# Engineering an antibody Fv against a bacterial acyl carrier protein

Target, a bacterial acyl carrier protein: MKEYIPKIRAFIFENFLFDAEEDSLQNESSFLEQGIIDSTGVLELVEWLEEEFSITVDDDELIPENLDSVLLLSAYIDRKKQA

Starting Fv: VH: EVQLVESGGGLVQPGGSLRLSCAASGFTFSIYWMNWVRQAPGKGLEWVGEIRNKRRNYTTHYAESVKGRFTISRDDSKNSLYLQMNSLKTEDTAVYYCARQARYPRWGDDDDQRSSPWGQGTTVTVSS VL: DIVMTQTPLSLSVTPGQPASISCKSSQSLVGPFGFTYLNWVLQKPGQSPQRLIYEASNRDSGVPDRFSGSGSGTDFTLKISRVEAEDVGVYYCMQIRSLKTFGQGTKLEIK

Modelled complex:
Amino acid sequence: MKEYIPKIRAFIFENFLFDAEEDSLQNESSFLEQGIIDSTGVLELVEWLEEEFSITVDDDELIPENLDSVLLLSAYIDRKKQA
Amino acid sequence: EVQLVESGGGLVQPGGSLRLSCAASGFTFSIYWMNWVRQAPGKGLEWVGEIRNKRRNYTTHYAESVKGRFTISRDDSKNSLYLQMNSLKTEDTAVYYCARQARYPRWGDDDDQRSSPWGQGTTVTVSS
Amino acid sequence: DIVMTQTPLSLSVTPGQPASISCKSSQSLVGPFGFTYLNWVLQKPGQSPQRLIYEASNRDSGVPDRFSGSGSGTDFTLKISRVEAEDVGVYYCMQIRSLKTFGQGTKLEIK
């Protein structure tokens, strides 16, 4: 896995988990199930992904299987940049 | 107590300029996105634009009706939001509200952060 | 921009009777993970606007349970099961899926 995880974690902590300790978020933990991100937060996340990584997230890709954890996001970004 | 207080409204001629201010108090202004919304006399609400926080690089977005003429800025050290209005038209006549974008943090369990308070508004009249 | 169309634009209701307001968007308001990005806002006479409903159906804190929102996609409804005098004002639907736009507003009056 490339360097995407540190950027993703920094974004999550700065926007959704400020003042939380580093180990409060595991890379495989669901953002929605853990209550870390709500409906407004998902819009921010998608917007950030497109800007930061210069990718386009298609409407049919806006699913938890692509976006709902640090690990899933990292894998998704990797797929989008190699396609 | 969360408060938003707009000021700077007044009478101005078409083609003129005016700068509105919104003073924020009772909350950590710097972490919130902020909006301007206006209401022409006897008309409905119209979103004017937004400015995001420092983390989002203070990015702004505008309604098409004001794009290129209005500029939103903020000064987090003064807890202040601004609206610079240039090339004013008679259809810009309205009460202008500032409004705080709600946040939904998991941490810092304060119901106030989930609220979406509005100021009382300041009146801009564009007339010859 | 996403256009929001409200009907009716004016509504006169006897106290204790129900009221229903319709809102239609020009595009789907469904976004990531299936969330719906539709709010309802009330402006009482002489007051600043205030949000009543978010995500189409969730009441804000302090909003009476006689207010309910429903709908998905492009068609939304705000219902007041028993209108009271303090419910007078103008009701707006507002999309936040792509930028922000309001409907025209529905003025609710008491007969």
């Amino acid at each position: 896995m490339k360097e995407y995880i540190p950027k993703i974690r920094a974004f999550i902590f700065e926007n959704f988990l400020f003042d939380a300790e580093e180990d409060s978020l595991q890379n495989e933990s669901s953002f929605l199930e853990q209550g870390i991100i709500d409906s407004t937060g998902v819009l921010e996340l998608v917007e950030w992904l497109e800007e930061e990584f210069s990718i386009t997230v298609d409407d049919d890709e806006l699913i938890p299987e692509n976006l709902d954890s640090v690990l899933l996001l990292s894998a998704y970004i990797d797929r989008k940049k190699q396609a | 107590e969360v408060q938003l207080v707009e000021s700077g409204g007044g009478l101005v001629q078409p083609g003129g300029s005016l700068r509105l201010s919104c003073a924020a108090s009772g909350f950590t202004f710097s972490i919130y996105w902020m909006n301007w919304v206006r209401q022409a006399p006897g008309k409905g609400l119209e979103w004017v634009g937004e400015i995001r926080n420092k983390r989002r690089n203070y990015t702004t977005h505008y309604a098409e009706s004001v794009k290129g003429r209005f500029t939103i800025s903020r000064d987090d050290s003064k807890n202040s939001l601004y609206l610079q209005m240039n090339s004013l038209k008679t259809e810009d006549t309205a009460v202008y509200y500032c409004a705080r974008q709600a946040r939904y943090p998991r941490w810092g369990d304060d119901d106030d952060q989930r609220s979406s308070p509005w100021g009382q508004g300041t009146t801009v009249t564009v007339s010859s | 921009d996403i256009v929001m169309t409200q009907t009716p634009l004016s509504l006169s209701v006897t106290p204790g009777q129900p009221a229903s307001i319709s809102c239609k968007s020009s595009q789907s308001l469904v976004g990531p993970f299936g969330f719906t990005y539709l709010n309802w806002v009330l402006q009482k006479p002489g007051q600043s606007p205030q949000r009543l409903i978010y995500e189409a159906s969730n009441r804000d804190s302090g909003v009476p349970d006689r207010f309910s929102g429903s709908g998905s996609g492009t068609d939304f409804t705000l219902k007041i099961s028993r209108v009271e005098a303090e419910d007078v004002g103008v009701y707006y639907c507002m999309q936040i899926r792509s930028l922000k736009t309001f409907g025209q507003g529905t003025k609710l009056e008491i007969k």

The prefixes H: and L: mark the antibody's heavy and light chains, and unprefixed residues belong to the target. Numbering runs sequentially along each chain rather than following an antibody scheme.

The site spans helices and loops. CDR-L1 covers a hydrophobic patch that includes Leu32, Val42, Leu43, Leu62 and Leu67. Arginines of CDR-H2 pair with Glu14, Glu47 and Glu51, while CDR-H3 meets the loops around Leu17 and Asp38. All structures and outcomes here are computed predictions, untested by experiment.

## 1. H:R55E/H:R106L

Relative to the starting Fv, H:R55E/H:R106L is predicted to be harmful. H:Arg55 forms a salt bridge with Glu14, and H:Arg106 lies along Leu17 and Gln34 to Ile36. The variant cannot be placed reliably on the target. A glutamate facing Glu14 may be repelled, but the two mutations cannot be judged separately.

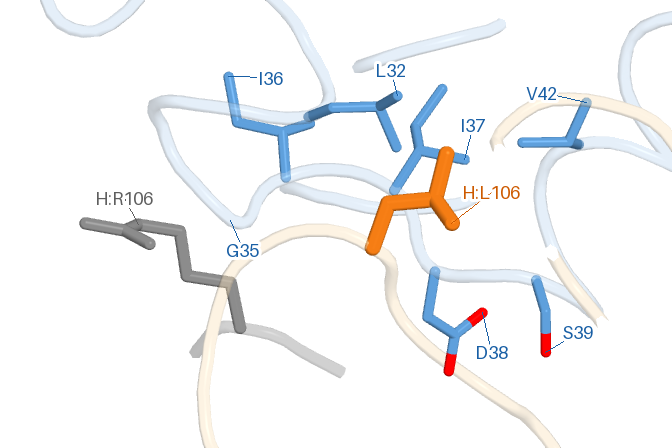
H:R106L is overlaid on the earlier pose near Gly35 and Ile36, with the old side chain gray, the new one orange and target residues blue. Throughout, dashed lines are the polar contacts of just the one model drawn; some don't hold up in repeat predictions, and the text doesn't count them.

## 2. H:A102E

Predicted affinity increases with H:A102E, which becomes the current lead. Alanine makes no consistent contact, whereas glutamate hydrogen-bonds to Thr40. That bond may outweigh both the nearby negative charge of Asp38 and the loss of contact between H:Arg106 and Ile36.

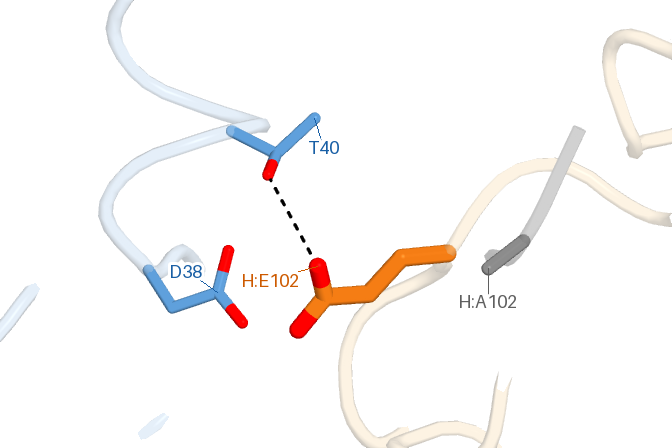
H:A102E is shown with Asp38 and Thr40.

## 3. L:F35I/L:Y37R/L:R97S

The variant L:F35I/L:Y37R/L:R97S is expected to reduce affinity sharply. In the lead, L:Phe35 rests on Leu32 and Ser39, L:Tyr37 on Ser39 and Leu43, and L:Arg97 only grazes Leu43. No dependable model of the new complex emerges. Removing two rings and placing a charge beside Leu43 plausibly spoils the fit.

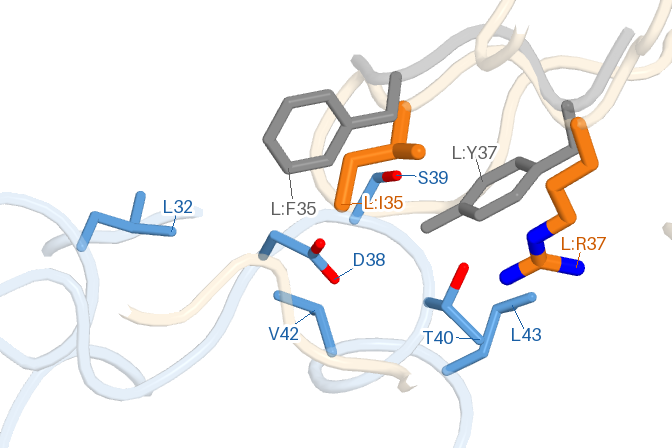
L:Y37R/L:F35I is overlaid on the earlier pose near Leu32, Ser39 and Leu43.

## 4. H:I31H/L:R97L

H:I31H/L:R97L is predicted to boost binding greatly, and both mutations join the lead. The contacts do not explain the gain. In CDR-H1, histidine lies against Phe18 as isoleucine does, and in CDR-L3, leucine only brushes Leu43, like the arginine it replaces. H:Tyr104 even loses its contact with Thr40.

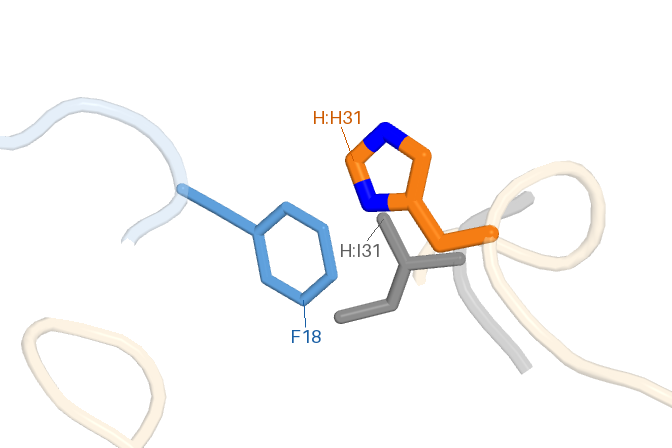
H:I31H is shown beside Phe18.

## 5. H:R52G/H:R56G/H:D109Y

Together, H:R52G/H:R56G/H:D109Y are predicted to destabilize the complex. Both arginines form salt bridges with Glu47, and H:Arg56 also pairs with Glu51 and leans on Trp48. The glycines keep only a faint Trp48 contact, while either residue at H:109 merely skims Phe18. New contacts from H:Trp33, H:Asn53 and H:Asn57 apparently cannot replace the charge pairs.

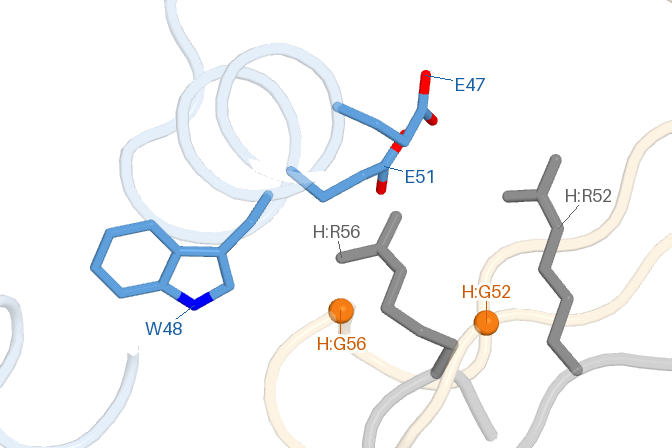
H:R56G/H:R52G is shown with Glu47, Trp48 and Glu51.

## 6. H:P105S/L:F33L

Predicted affinity decreases steeply with H:P105S/L:F33L. L:Phe33 nestles among Leu32, Val42, Leu62, Ile63, Pro64, Leu67 and Asp68. Leucine keeps the main-chain hydrogen bond to Leu62 but loses packing against Leu62 and Asp68. Although H:Ser105 gains a bond to the Phe16 backbone and L:Phe35 extends its contacts, the smaller side chain may leave the patch underfilled.

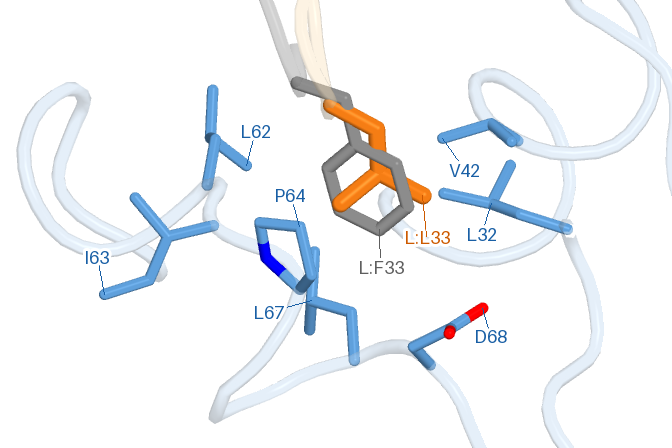
L:F33L is shown among Leu32, Val42, Leu62 and Asp68.

## 7. H:H31N/H:P105V/L:F33Y

The combination H:H31N/H:P105V/L:F33Y is predicted to be very harmful, for no reason obvious from its contacts. H:Asn31 still meets Phe18, H:Val105 now does too, and L:Tyr33 trades packing against Asp68 for a hydrogen bond to the Leu67 backbone. Burying a hydroxyl among nonpolar residues may be costly, though the heavy-chain mutations could also contribute.

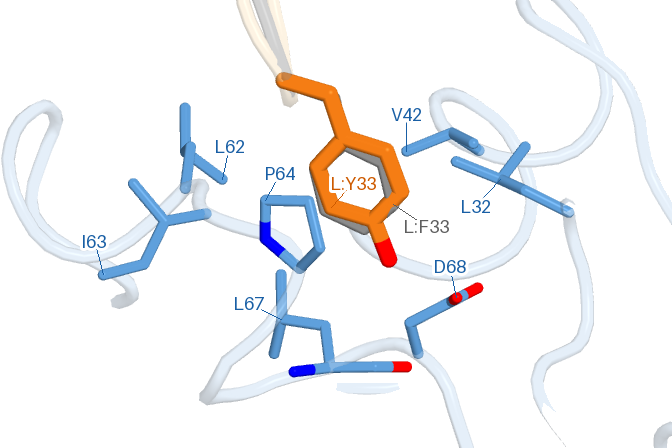
L:F33Y is shown with Val42, Leu67 and Asp68.

## 8. H:R103T/L:F35S

H:R103T/L:F35S is predicted to diminish binding severely. In the lead, H:Arg103 hydrogen-bonds to the Asn15 backbone and L:Phe35 covers Leu32 and Ser39. Short polar side chains probably cannot supply the same reach and packing, but the variant's binding geometry is too uncertain to tell.

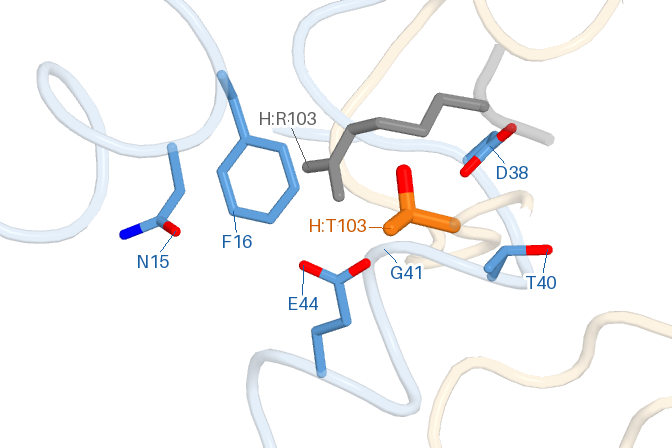
H:R103T is overlaid on the earlier pose near Asn15, Asp38 and Thr40.

## 9. H:Y104N/L:F33W

With H:Y104N/L:F33W, predicted affinity decreases. Where H:Tyr104 simply rests on Asp38, asparagine hydrogen-bonds to Asp38, Ser39 and Thr40, and the larger L:Trp33 reaches Ile37. However, the Fv shifts, gaining salt bridges to Glu50 and Glu51 but separating H:Arg52 from Glu47, H:His31 from Phe18 and H:Trp33 from Glu44. The local gains seem to cost more elsewhere.

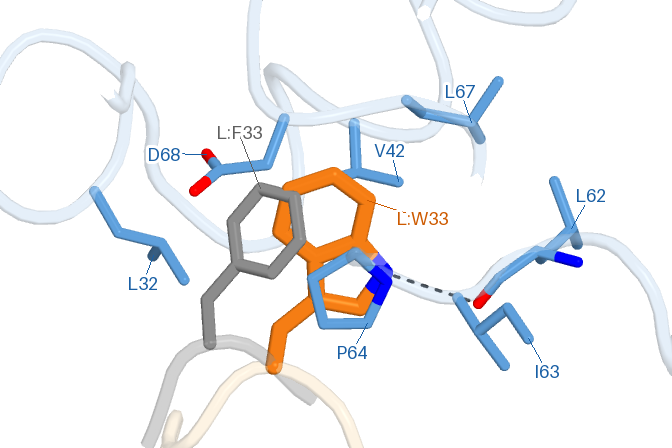
L:F33W is shown near Leu32, Val42 and Leu67, with the old binder overlaid on the new pose.

## 10. H:R52Q/H:R103T/H:Y104G

The variant H:R52Q/H:R103T/H:Y104G is expected to reduce affinity. H:Gln52 replaces the Glu47 salt bridge with a hydrogen bond, H:Thr103 no longer reaches Asn15, and H:Gly104 exchanges packing against Asp38 for a backbone hydrogen bond. H:Arg106 picks up the Asn15 backbone, apparently without making up the difference.

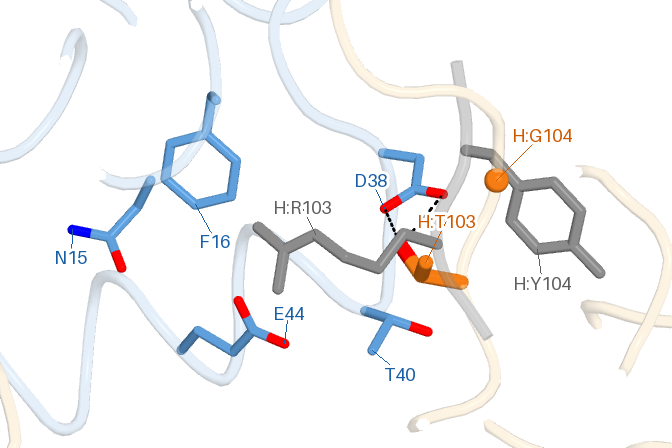
H:Y104G/H:R103T is shown with Asn15, Asp38 and Thr40.

## 11. H:Y104F/L:F33I

H:Y104F/L:F33I is predicted to destabilize the complex greatly, and its placement on the target is unresolved. The ring beside Asp38 loses only a hydroxyl, whereas the ring in the hydrophobic patch gives way to a shorter, branched side chain. The latter is the likelier cause, though it is not tested alone.

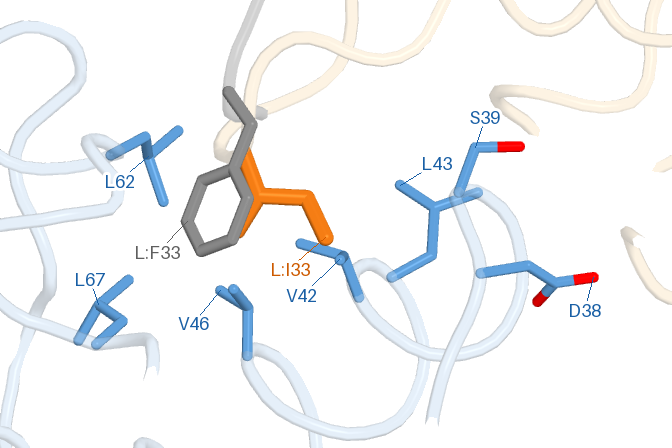
L:F33I is overlaid on the earlier pose near Val42, Leu62 and Leu67.

## 12. H:R52Y

On its own, H:R52Y is predicted to diminish binding. Tyrosine lies against Glu47 and hydrogen-bonds to it, and H:Arg106 gains contact with Gly35, but the salt bridge is gone. Consistent with the glycine and glutamine variants, this suggests that Glu47 prefers a charged partner.

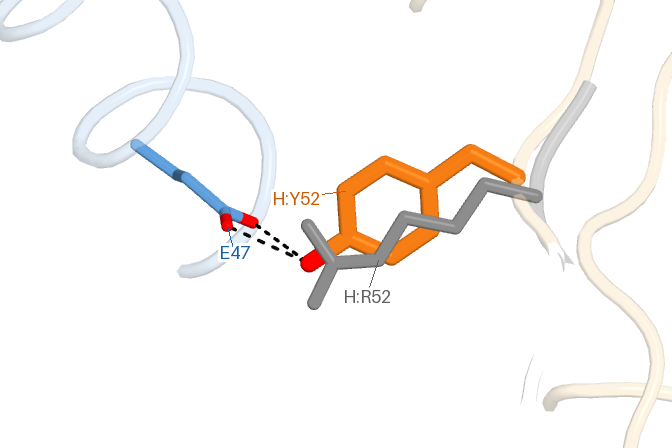
H:R52Y is shown beside Glu47.

## 13. H:R106V/L:P32N

A large decrease in predicted affinity follows H:R106V/L:P32N. H:Arg106 has no persistent contact in the current lead, while L:Pro32 sits against Val42, Leu43 and Leu62. The variant yields no trustworthy pose, but asparagine may both loosen CDR-L1 and present a polar amide to a nonpolar surface.

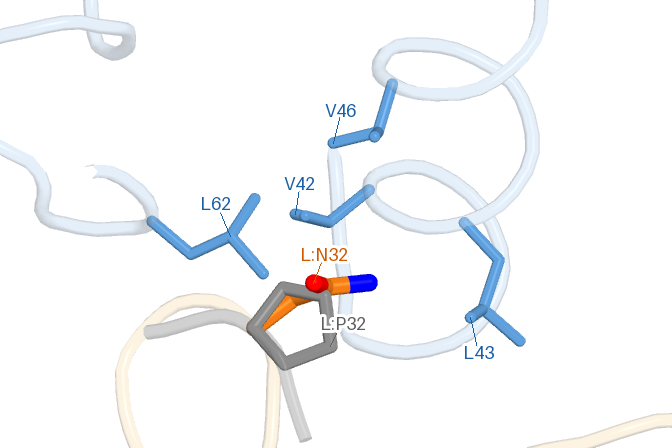
L:P32N is shown with Val42, Leu43, Val46 and Leu62.

## 14. H:R55A/H:W107N/L:Y37F

H:R55A/H:W107N/L:Y37F is expected to enhance affinity and becomes the current lead. H:Ala55 still touches Glu14 without the salt bridge, and H:Asn107 gives up tryptophan's contact with Leu17. L:Phe37 stays against Ser39 and Leu43 but loses the hydrogen bond to the Ser39 backbone. These losses do not explain the gain, and no single mutation can take the credit.

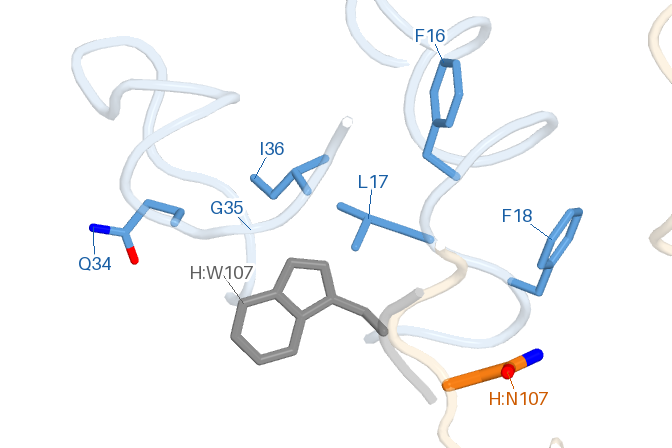
H:W107N is shown near Leu17, Phe18 and Ile36.

## 15. H:R52L/H:R103I/H:P105Y

Against the new lead, H:R52L/H:R103I/H:P105Y is predicted to be strongly harmful. Leucine forfeits the Glu47 salt bridge, and isoleucine the hydrogen bond to the Asn15 backbone. Unlike proline, H:Tyr105 settles against Asn15 and Phe16, and H:Asn53 gains a bond to Asn15, but these appear poor compensation for the two arginines.

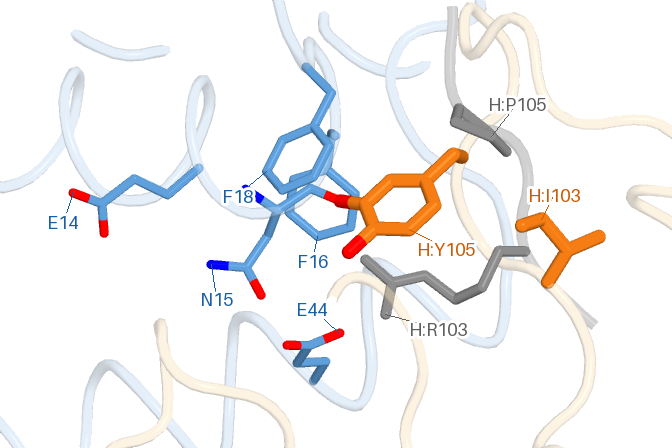
H:R103I/H:P105Y is shown with Asn15, Phe16 and Phe18.

## The final design

Variant 14 is the best overall, with predicted binding far better than that of the starting Fv. It carries H:I31H/H:R55A/H:A102E/H:W107N/L:Y37F/L:R97L.

Final Fv: VH: EVQLVESGGGLVQPGGSLRLSCAASGFTFSHYWMNWVRQAPGKGLEWVGEIRNKARNYTTHYAESVKGRFTISRDDSKNSLYLQMNSLKTEDTAVYYCARQERYPRNGDDDDQRSSPWGQGTTVTVSS VL: DIVMTQTPLSLSVTPGQPASISCKSSQSLVGPFGFTFLNWVLQKPGQSPQRLIYEASNRDSGVPDRFSGSGSGTDFTLKISRVEAEDVGVYYCMQILSLKTFGQGTKLEIK

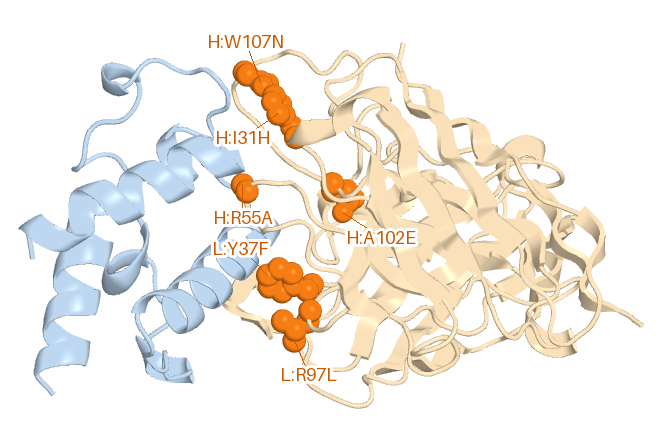
The final complex is shown with the target pale blue, the binder pale orange and side chains that differ from the start as orange spheres.

## What this target wants from a binder

The predictions favor nonpolar rings over the hydrophobic patch: proline at L:32 and phenylalanine at L:33, L:35 and L:37. Every variant replacing L:Phe33 fares worse, whether the substitute is smaller, larger or more polar, although each also carries other mutations.

On the acidic helix, they favor arginines at H:52 and H:56 facing Glu47 and Glu51, with the clearest evidence for H:52. In CDR-H3, the preferred designs keep H:Arg103 at the Asn15 backbone and H:Tyr104 against Asp38. Glutamate is favored over alanine at H:102, although its Thr40 bond is not evident in the final model. H:His31 and L:Leu97 are supported only as a pair.

The models argue against neutralizing the partners of Glu47 or putting small polar or charged residues on the contact face of CDR-L1. By contrast, the Glu14 salt bridge, the tryptophan at Leu17 and the hydroxyl at L:37 can be given up together while predicted affinity increases.